# Tuning a helical minibinder against an M23 peptidase domain

An arginine on one of the target's loops meets a pair of binder glutamates, forming a charged patch beside exposed phenylalanine and leucine side chains. The target is a peptidase M23 domain-containing protein from Spirochaetota, and its partner is a 66-residue minibinder.

Target sequence: MNNNNTIYPAPDKGRYRKFGFKLGNLTHIGHDFDCPEDTPVIAIADGMVVDNKMINGFGSMNPHTNGGVLFIKHIDKNGHYFIGLYGHVKSKLQKGIIVRKGDIIGSIIEFYNSNLYLPHLHFGIYISNEIPQAPYGYTSNIDKWVNPIEFLKTRI

Starting binder: MLSPEAQALIAAFKRWNRRAMRRLRKLYDAGGGSVSDEDYEAYERVESRFVIRLQALGVDTRDLIP

Folding the sequences together gives this model.
Amino acid sequence: MNNNNTIYPAPDKGRYRKFGFKLGNLTHIGHDFDCPEDTPVIAIADGMVVDNKMINGFGSMNPHTNGGVLFIKHIDKNGHYFIGLYGHVKSKLQKGIIVRKGDIIGSIIEFYNSNLYLPHLHFGIYISNEIPQAPYGYTSNIDKWVNPIEFLKTRI
Amino acid sequence: MLSPEAQALIAAFKRWNRRAMRRLRKLYDAGGGSVSDEDYEAYERVESRFVIRLQALGVDTRDLIP
């Protein structure tokens, strides 16, 4: 009998790209959850919004694809701070807004008009008190980015 | 400035990706909103070959991958 209390920020039906996937000299920073456009995205823990910004061409070959990214400073079950990166999310939440675990924080952006990729959440965990500097999708230095699935199972 | 070789390879990559995504979307829809690991890994193998070649030509591929 499996007892699974792991909270995921989007449906865990499968994934297109895992944390640590390599594309030449670059490494995937987060974990991709496949889910349709407009799928609600939830906060994986209590926290505070520390940034909400649009990044044109956030890992996309289509310049019309908006790469919204939401940063939330969370507290894990042991009281340690970390930053959650919720990529490809459209959100109305402003910096300073408090969220609770399970709150809807936004939804998945439009993908299909681009014809470039399948709809998904790009979810990252950054072990720091401060918002990471770019890049947010793929990097040559993955320091402080950790496997989000392992983190959710063990620290949330 | 990108070389003519790099520009041609970017165009080929975009054309291939557009066709590959149309195929994956059909599989995604038929699978109820997901694609098998096998089908996605097949896509990733071709993607990787393009990206490695583009990087060898000095292209910043962060602007070209999702």

That arginine is target Arg17, and the glutamates are Glu44 and Glu47 on binder helix 2, which continues past target Phe21, Leu23 and Asn25. Helix 1 lies against target Asp34 and the loop from Asn115 to Leu118, while the binder's tail reaches target Tyr117 and Tyr138.

Every structure and outcome here comes from computational prediction, with nothing measured at the bench. Each design is built on and compared with the best one so far, which I call the template.

## Helix 2 and the arginine loop

The first design changes binder tyrosine 40 to arginine and glutamate 44 to aspartate, and predicted binding is essentially unchanged. Arg40 keeps the tyrosine's contact with target Tyr16 and adds a salt bridge to target Asp34. The shorter Asp44 still reaches target Arg17 and Phe21. The mutations could each be harmless or could offset one another, and neither is kept.

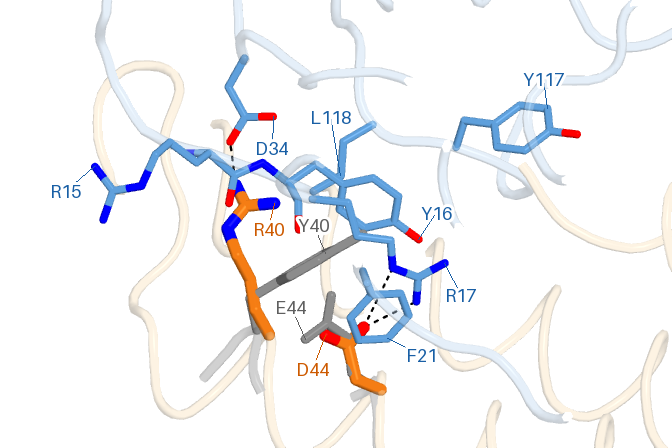
Tyrosine 40 to arginine and glutamate 44 to aspartate, with old side chains gray, new ones orange, and target residues including Tyr16, Arg17 and Asp34 blue. These views use one predicted model apiece and draw its polar contacts as dashes; the text follows the consensus of the predictions, so the two can differ.

Mutating binder aspartate 37 to serine is predicted to be neutral. Either side chain only grazes target Arg15. The preceding binder loop gains hydrogen bonds to target Lys13 and Arg15, but these bring no net benefit, so the template stays.

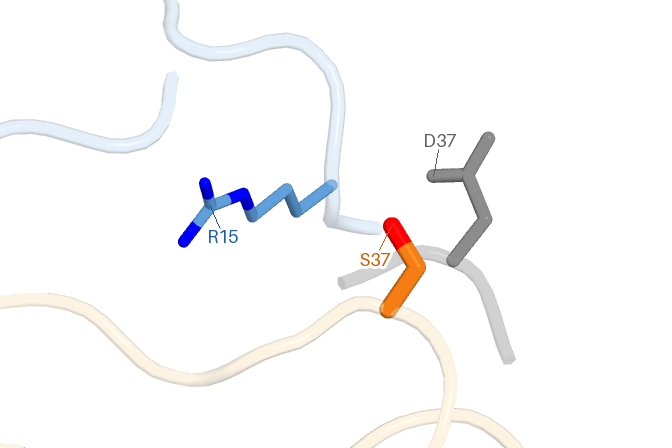
Aspartate 37 to serine, beside target Arg15.

With binder glutamate 44 to glutamine, predicted affinity stays about level. The amide still rests against target Phe21 but gives up the salt bridge to Arg17, while the same loop hydrogen bonds appear. The bridge seems dispensable in this template, or its loss is compensated. Glu44 is retained.

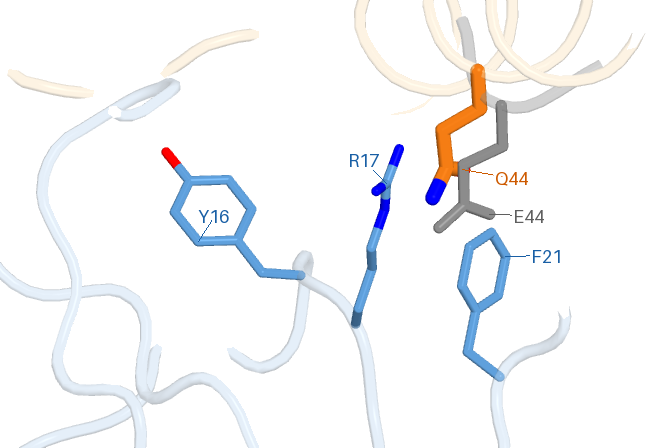
Glutamate 44 to glutamine, with target Tyr16, Arg17 and Phe21.

## Polar side chains on both helices

Changing asparagine 17 to phenylalanine, in binder helix 1, is predicted to impair binding. Asn17 hardly reaches target Leu116, whereas the ring settles against target Met61. An added hydrophobic contact would normally look attractive, and the contacts do not explain the loss.

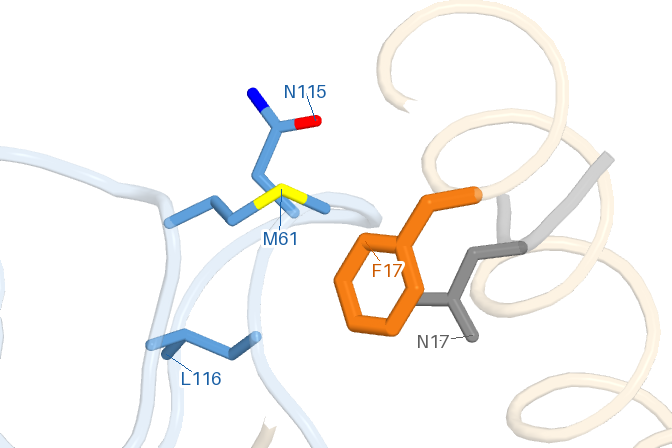
Asparagine 17 to phenylalanine, near target Met61, Asn115 and Leu116.

Near the end of binder helix 2, glutamine 55 to alanine is predicted to destabilize the complex. Gln55 lies against target Gly24 and hydrogen-bonds to the backbone of Leu23 and Asn25, as well as to the Asn25 side chain. Alanine makes no lasting contact, probably because it has neither the reach nor the polar group.

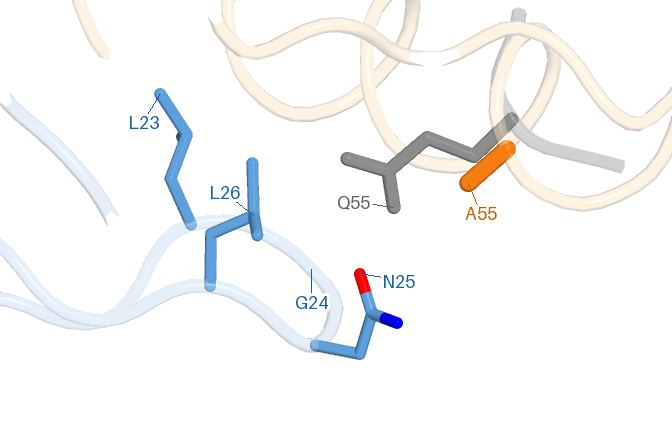
Glutamine 55 to alanine, facing target Leu23, Gly24, Asn25 and Leu26.

At the same position, glutamine 55 to leucine reduces predicted binding. Leucine merely brushes target Leu23 through Asn25, and binder Arg62 loses contact with target Leu26. Since a side chain of similar bulk cannot stand in for glutamine, the amide's hydrogen bonds are likely what matters. Gln55 stays.

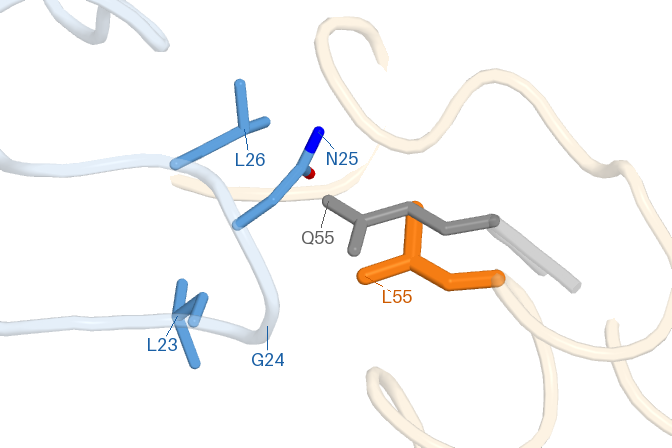
Glutamine 55 to leucine, alongside the target segment from Leu23 to Leu26.

## Helix 1 opposite target Asp34

The next design changes binder tyrosine 28 to lysine, and predicted affinity increases. Tyr28 leans on target Asp34 and Leu118, whereas Lys28 forms a salt bridge with Asp34 and a hydrogen bond with target Tyr16. A flexible, positively charged side chain plausibly suits that carboxylate better than an aromatic ring does. This design becomes the template.

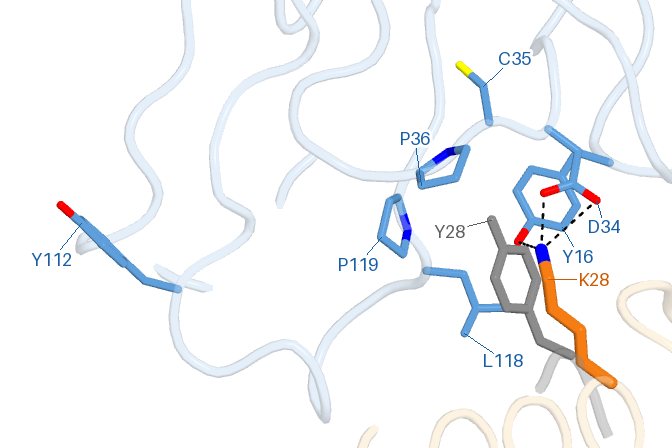
Tyrosine 28 to lysine, among target Tyr16, Asp34, Tyr112 and Leu118.

## Around target Arg15 and Arg17

On the Lys28 template, glutamate 44 to aspartate together with valine 51 to tyrosine, both in helix 2, is predicted to be deleterious. In this template binder Glu44 pairs with target Arg15 as well as Arg17, and binder Glu41 also pairs with Arg15. Asp44 keeps Arg17 and Phe21, but neither acid now bridges to Arg15. Tyr51 touches target Leu23, as valine does. This design alone cannot apportion the blame.

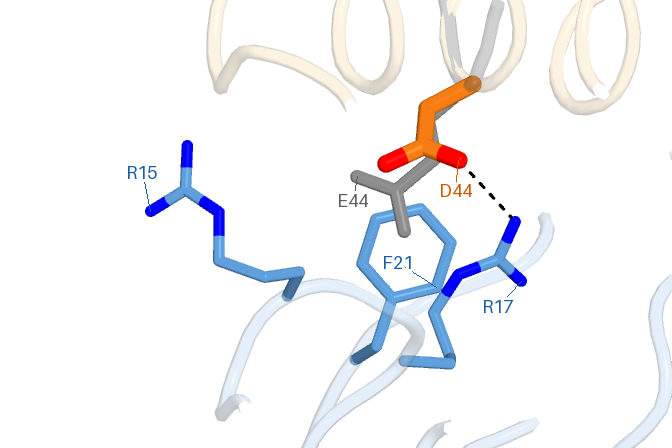
Glutamate 44 to aspartate in the Tyr51 design, with target Arg15, Arg17 and Phe21.

Made alone, binder glutamate 44 to aspartate decreases predicted affinity. The same Arg15 bridges disappear, along with binder Arg18's contact with target Leu116 and binder Pro66's backbone hydrogen bond to target Tyr138. Aspartate is a methylene shorter and probably cannot span both arginines. That would also fit the earlier neutral results at this position, where the starting Glu44 has no Arg15 bridge to lose.

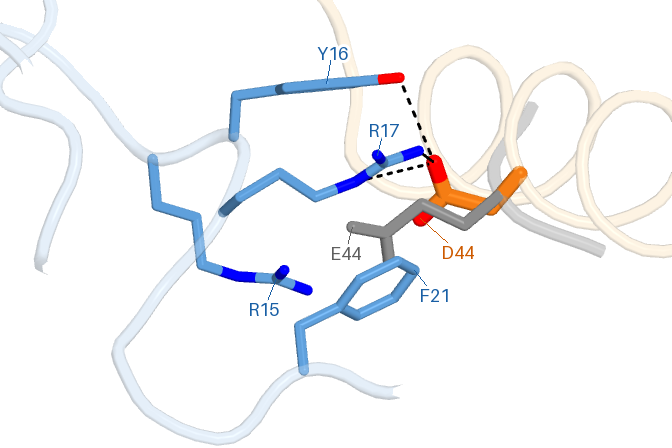
Glutamate 44 to aspartate alone, near target Arg15, Tyr16, Arg17 and Phe21.

Combining phenylalanine 13 to valine, in binder helix 1, with glutamate 44 to aspartate is predicted to impair binding severely. Phe13 has no consistent target contact, while Val13 touches target Met61. Asp44 holds target Arg17 but loses Arg15 and Phe21, and the Glu41 bridge goes too. The drop exceeds that for Asp44 alone, perhaps because removing the ring alters how the binder's helices sit.

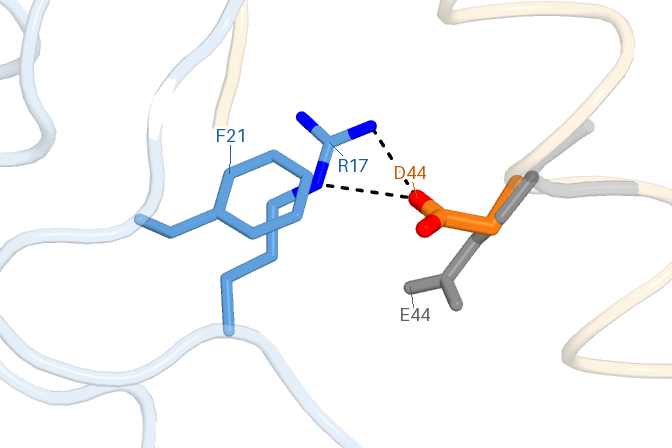
Glutamate 44 to aspartate by target Arg17 and Phe21, with the old binder superimposed on the new pose.

Predicted affinity falls sharply when binder glutamate 41 to arginine accompanies glutamate 44 to aspartate. Glu41 pairs with target Arg15, but Arg41 finds no stable partner, and Asp44 again misses Arg15. Since Asp44 alone already costs the Glu41 bridge, the extra penalty may come from placing a positive charge near the target's arginines.

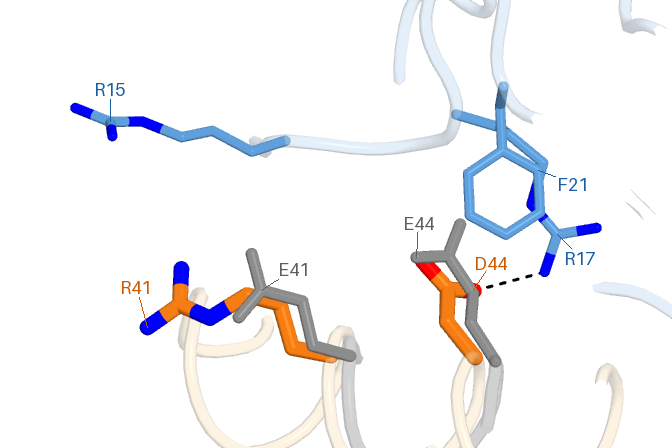
Glutamate 41 to arginine and glutamate 44 to aspartate, opposite target Arg15, Arg17 and Phe21.

Binder lysine 28 to asparagine plus glutamate 41 to phenylalanine is predicted to destabilize the complex greatly. Asn28 trades target Asp34 and Tyr16 for a hydrogen bond to Tyr112 and contact with Leu118. Phe41 makes no persistent contact, and target Arg15 loses its bridges to binder positions 41 and 44. Charge pairing suffers on both helices, a likely cause, though the mutations' shares cannot be separated.

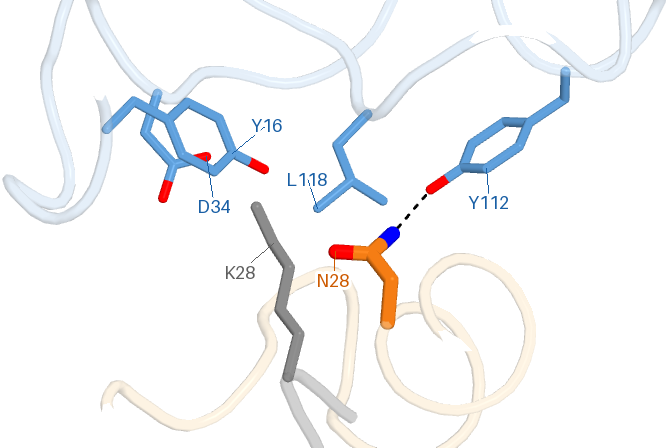
Lysine 28 to asparagine, with target Tyr16, Asp34, Tyr112 and Leu118.

For binder phenylalanine 13 to tyrosine with glutamate 44 to arginine, predicted binding is reduced. Tyr13 picks up target Met61. Arg44 still lies against target Phe21, but it puts a like charge beside Arg17 in place of the glutamate's salt bridges, and binder Glu41 lets go of Arg15. Repulsion is a reasonable explanation, although Tyr13 may contribute. The template still carries only the Lys28 mutation.

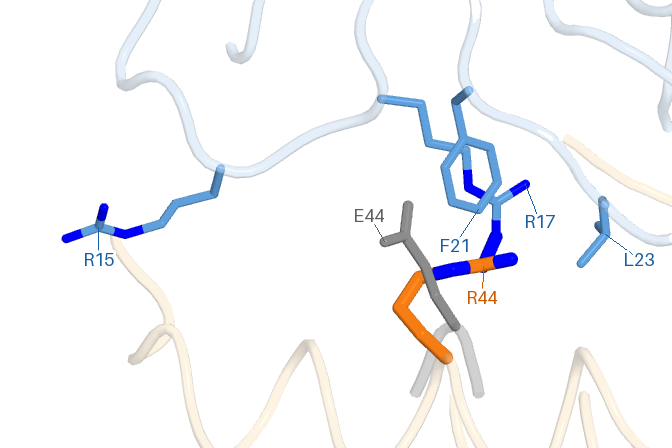
Glutamate 44 to arginine, near target Arg15, Arg17, Phe21 and Leu23.

## The tail and the length of helix 2

In the binder's tail, isoleucine 65 to valine leaves predicted binding about the same. Both side chains nestle against target Leu23 and Tyr138, so isoleucine's extra carbon appears unnecessary. A hydrogen bond from binder Arg25 to target Asn115 disappears without evident cost. The template keeps Ile65.

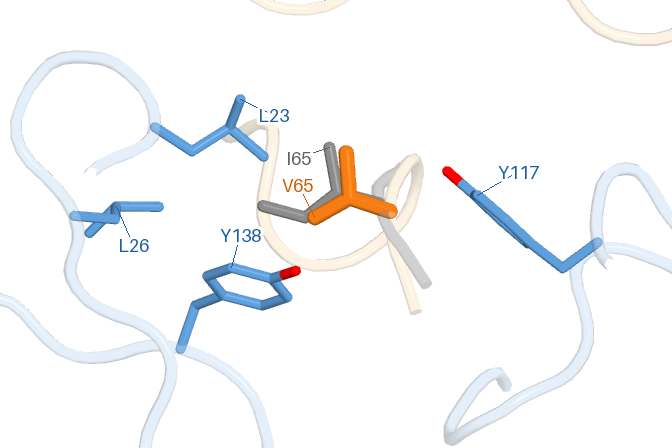
Isoleucine 65 to valine, among target Leu23, Leu26, Tyr117 and Tyr138.

Changing aspartate 37 to tyrosine and glutamine 55 to arginine, at opposite ends of binder helix 2, is predicted to be strongly deleterious. In the template, Asp37 pairs with target Arg15 and Gln55 hydrogen-bonds to target Leu23 and Asn25. The mutant cannot be placed reliably on the target, so its contacts are unknown. Disturbing both ends of the helix at once may be responsible.

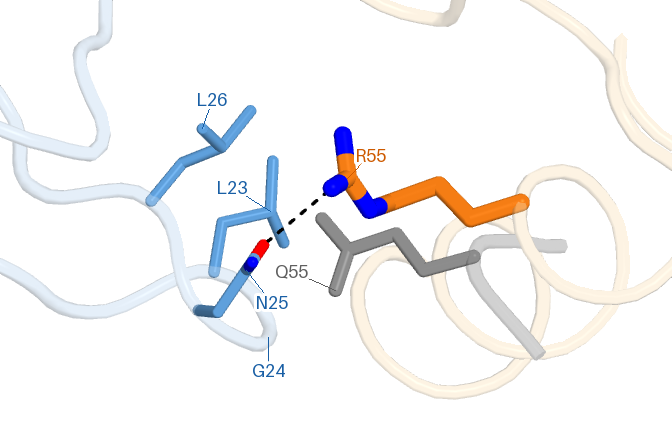
Glutamine 55 to arginine, with target Leu23, Gly24, Asn25 and Leu26.

Glutamate 47 to glutamine in binder helix 2, together with proline 66 to glutamine in the tail, is predicted to improve binding. Gln47 stays against target Leu23 and exchanges the Arg17 salt bridge for hydrogen bonds to target Arg17 and Tyr117. Gln66 preserves proline's contact with Tyr117 and the backbone hydrogen bond to target Tyr138. On helix 1, binder Lys14, Asn17 and Met21 gain contacts with target Leu116, Tyr117 and Leu118, respectively, while binder Arg25 loses its bond to Asn115.

An amide can both donate and accept hydrogen bonds, which may help Gln47 link the two target loops, and replacing proline may relax the tail. Neither mutation is tested alone, and both enter the template.

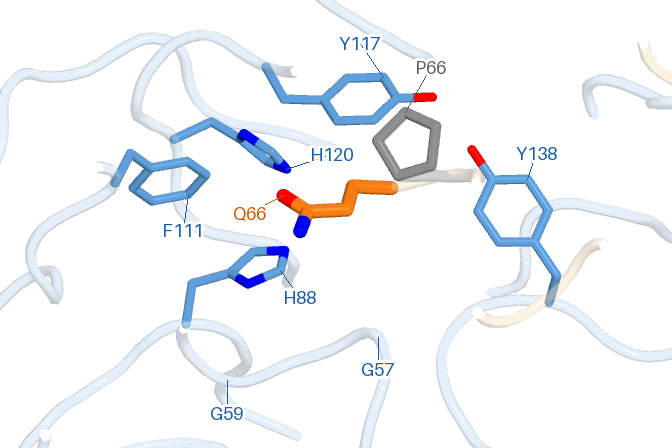
Proline 66 to glutamine, with target residues including His88, Phe111, Tyr117, His120 and Tyr138.

With glutamate 44 to lysine and serine 48 to methionine, both in binder helix 2, predicted affinity decreases steeply. Lys44 still touches target Arg17 but loses Phe21 and the salt bridges to Arg15 and Arg17. Met48 reaches target Leu23, which serine only skims, while helix 1 loses contacts with target Leu116 and Leu118. Charge reversal is the likelier cause, though the methionine's effect is not isolated. Neither mutation is kept.

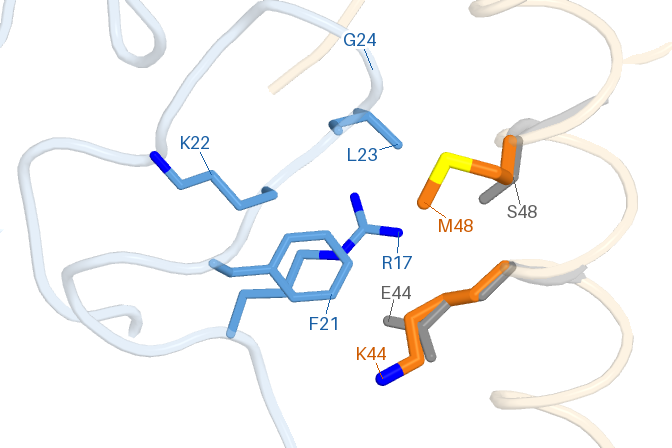
Glutamate 44 to lysine and serine 48 to methionine near target Arg17, Phe21 and Leu23, with the old binder overlaid on the new pose.

## The interface as a whole

The best design overall carries tyrosine 28 to lysine, glutamate 47 to glutamine and proline 66 to glutamine. Its predicted binding is improved over the start, and its interface is modelled with confidence.

Final binder: MLSPEAQALIAAFKRWNRRAMRRLRKLKDAGGGSVSDEDYEAYERVQSRFVIRLQALGVDTRDLIQ

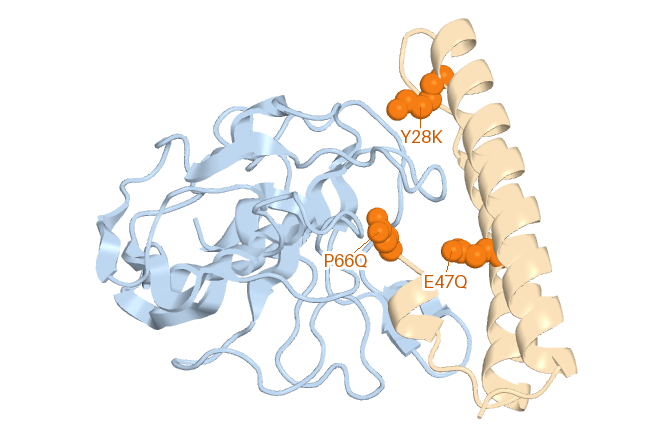
The final complex, with the target pale blue, the binder pale orange and side chains that differ from the start as orange spheres.

The predictions favor a binder that matches the target's charges locally: lysine at position 28 opposite target Asp34, and acids at positions 37, 41 and 44 facing the loop with target Arg15 and Arg17. Once position 44 engages both arginines, glutamate is preferred to aspartate. Glutamine is favored at position 55, where it meets exposed target backbone, and at positions 47 and 66 as a pair. Hydrophobic binder residues cover the nonpolar patches, with Met21 on target Tyr117 and Leu118, and Val51 and Ile65 on target Leu23. Valine serves about equally well at 65.

The predictions argue against positive charges at binder positions 41 and 44, although these appear only alongside other mutations, and against alanine or leucine at 55. They also give no support to reaching for target Met61 from binder position 13 or 17, since every design that gains this contact has lower predicted affinity.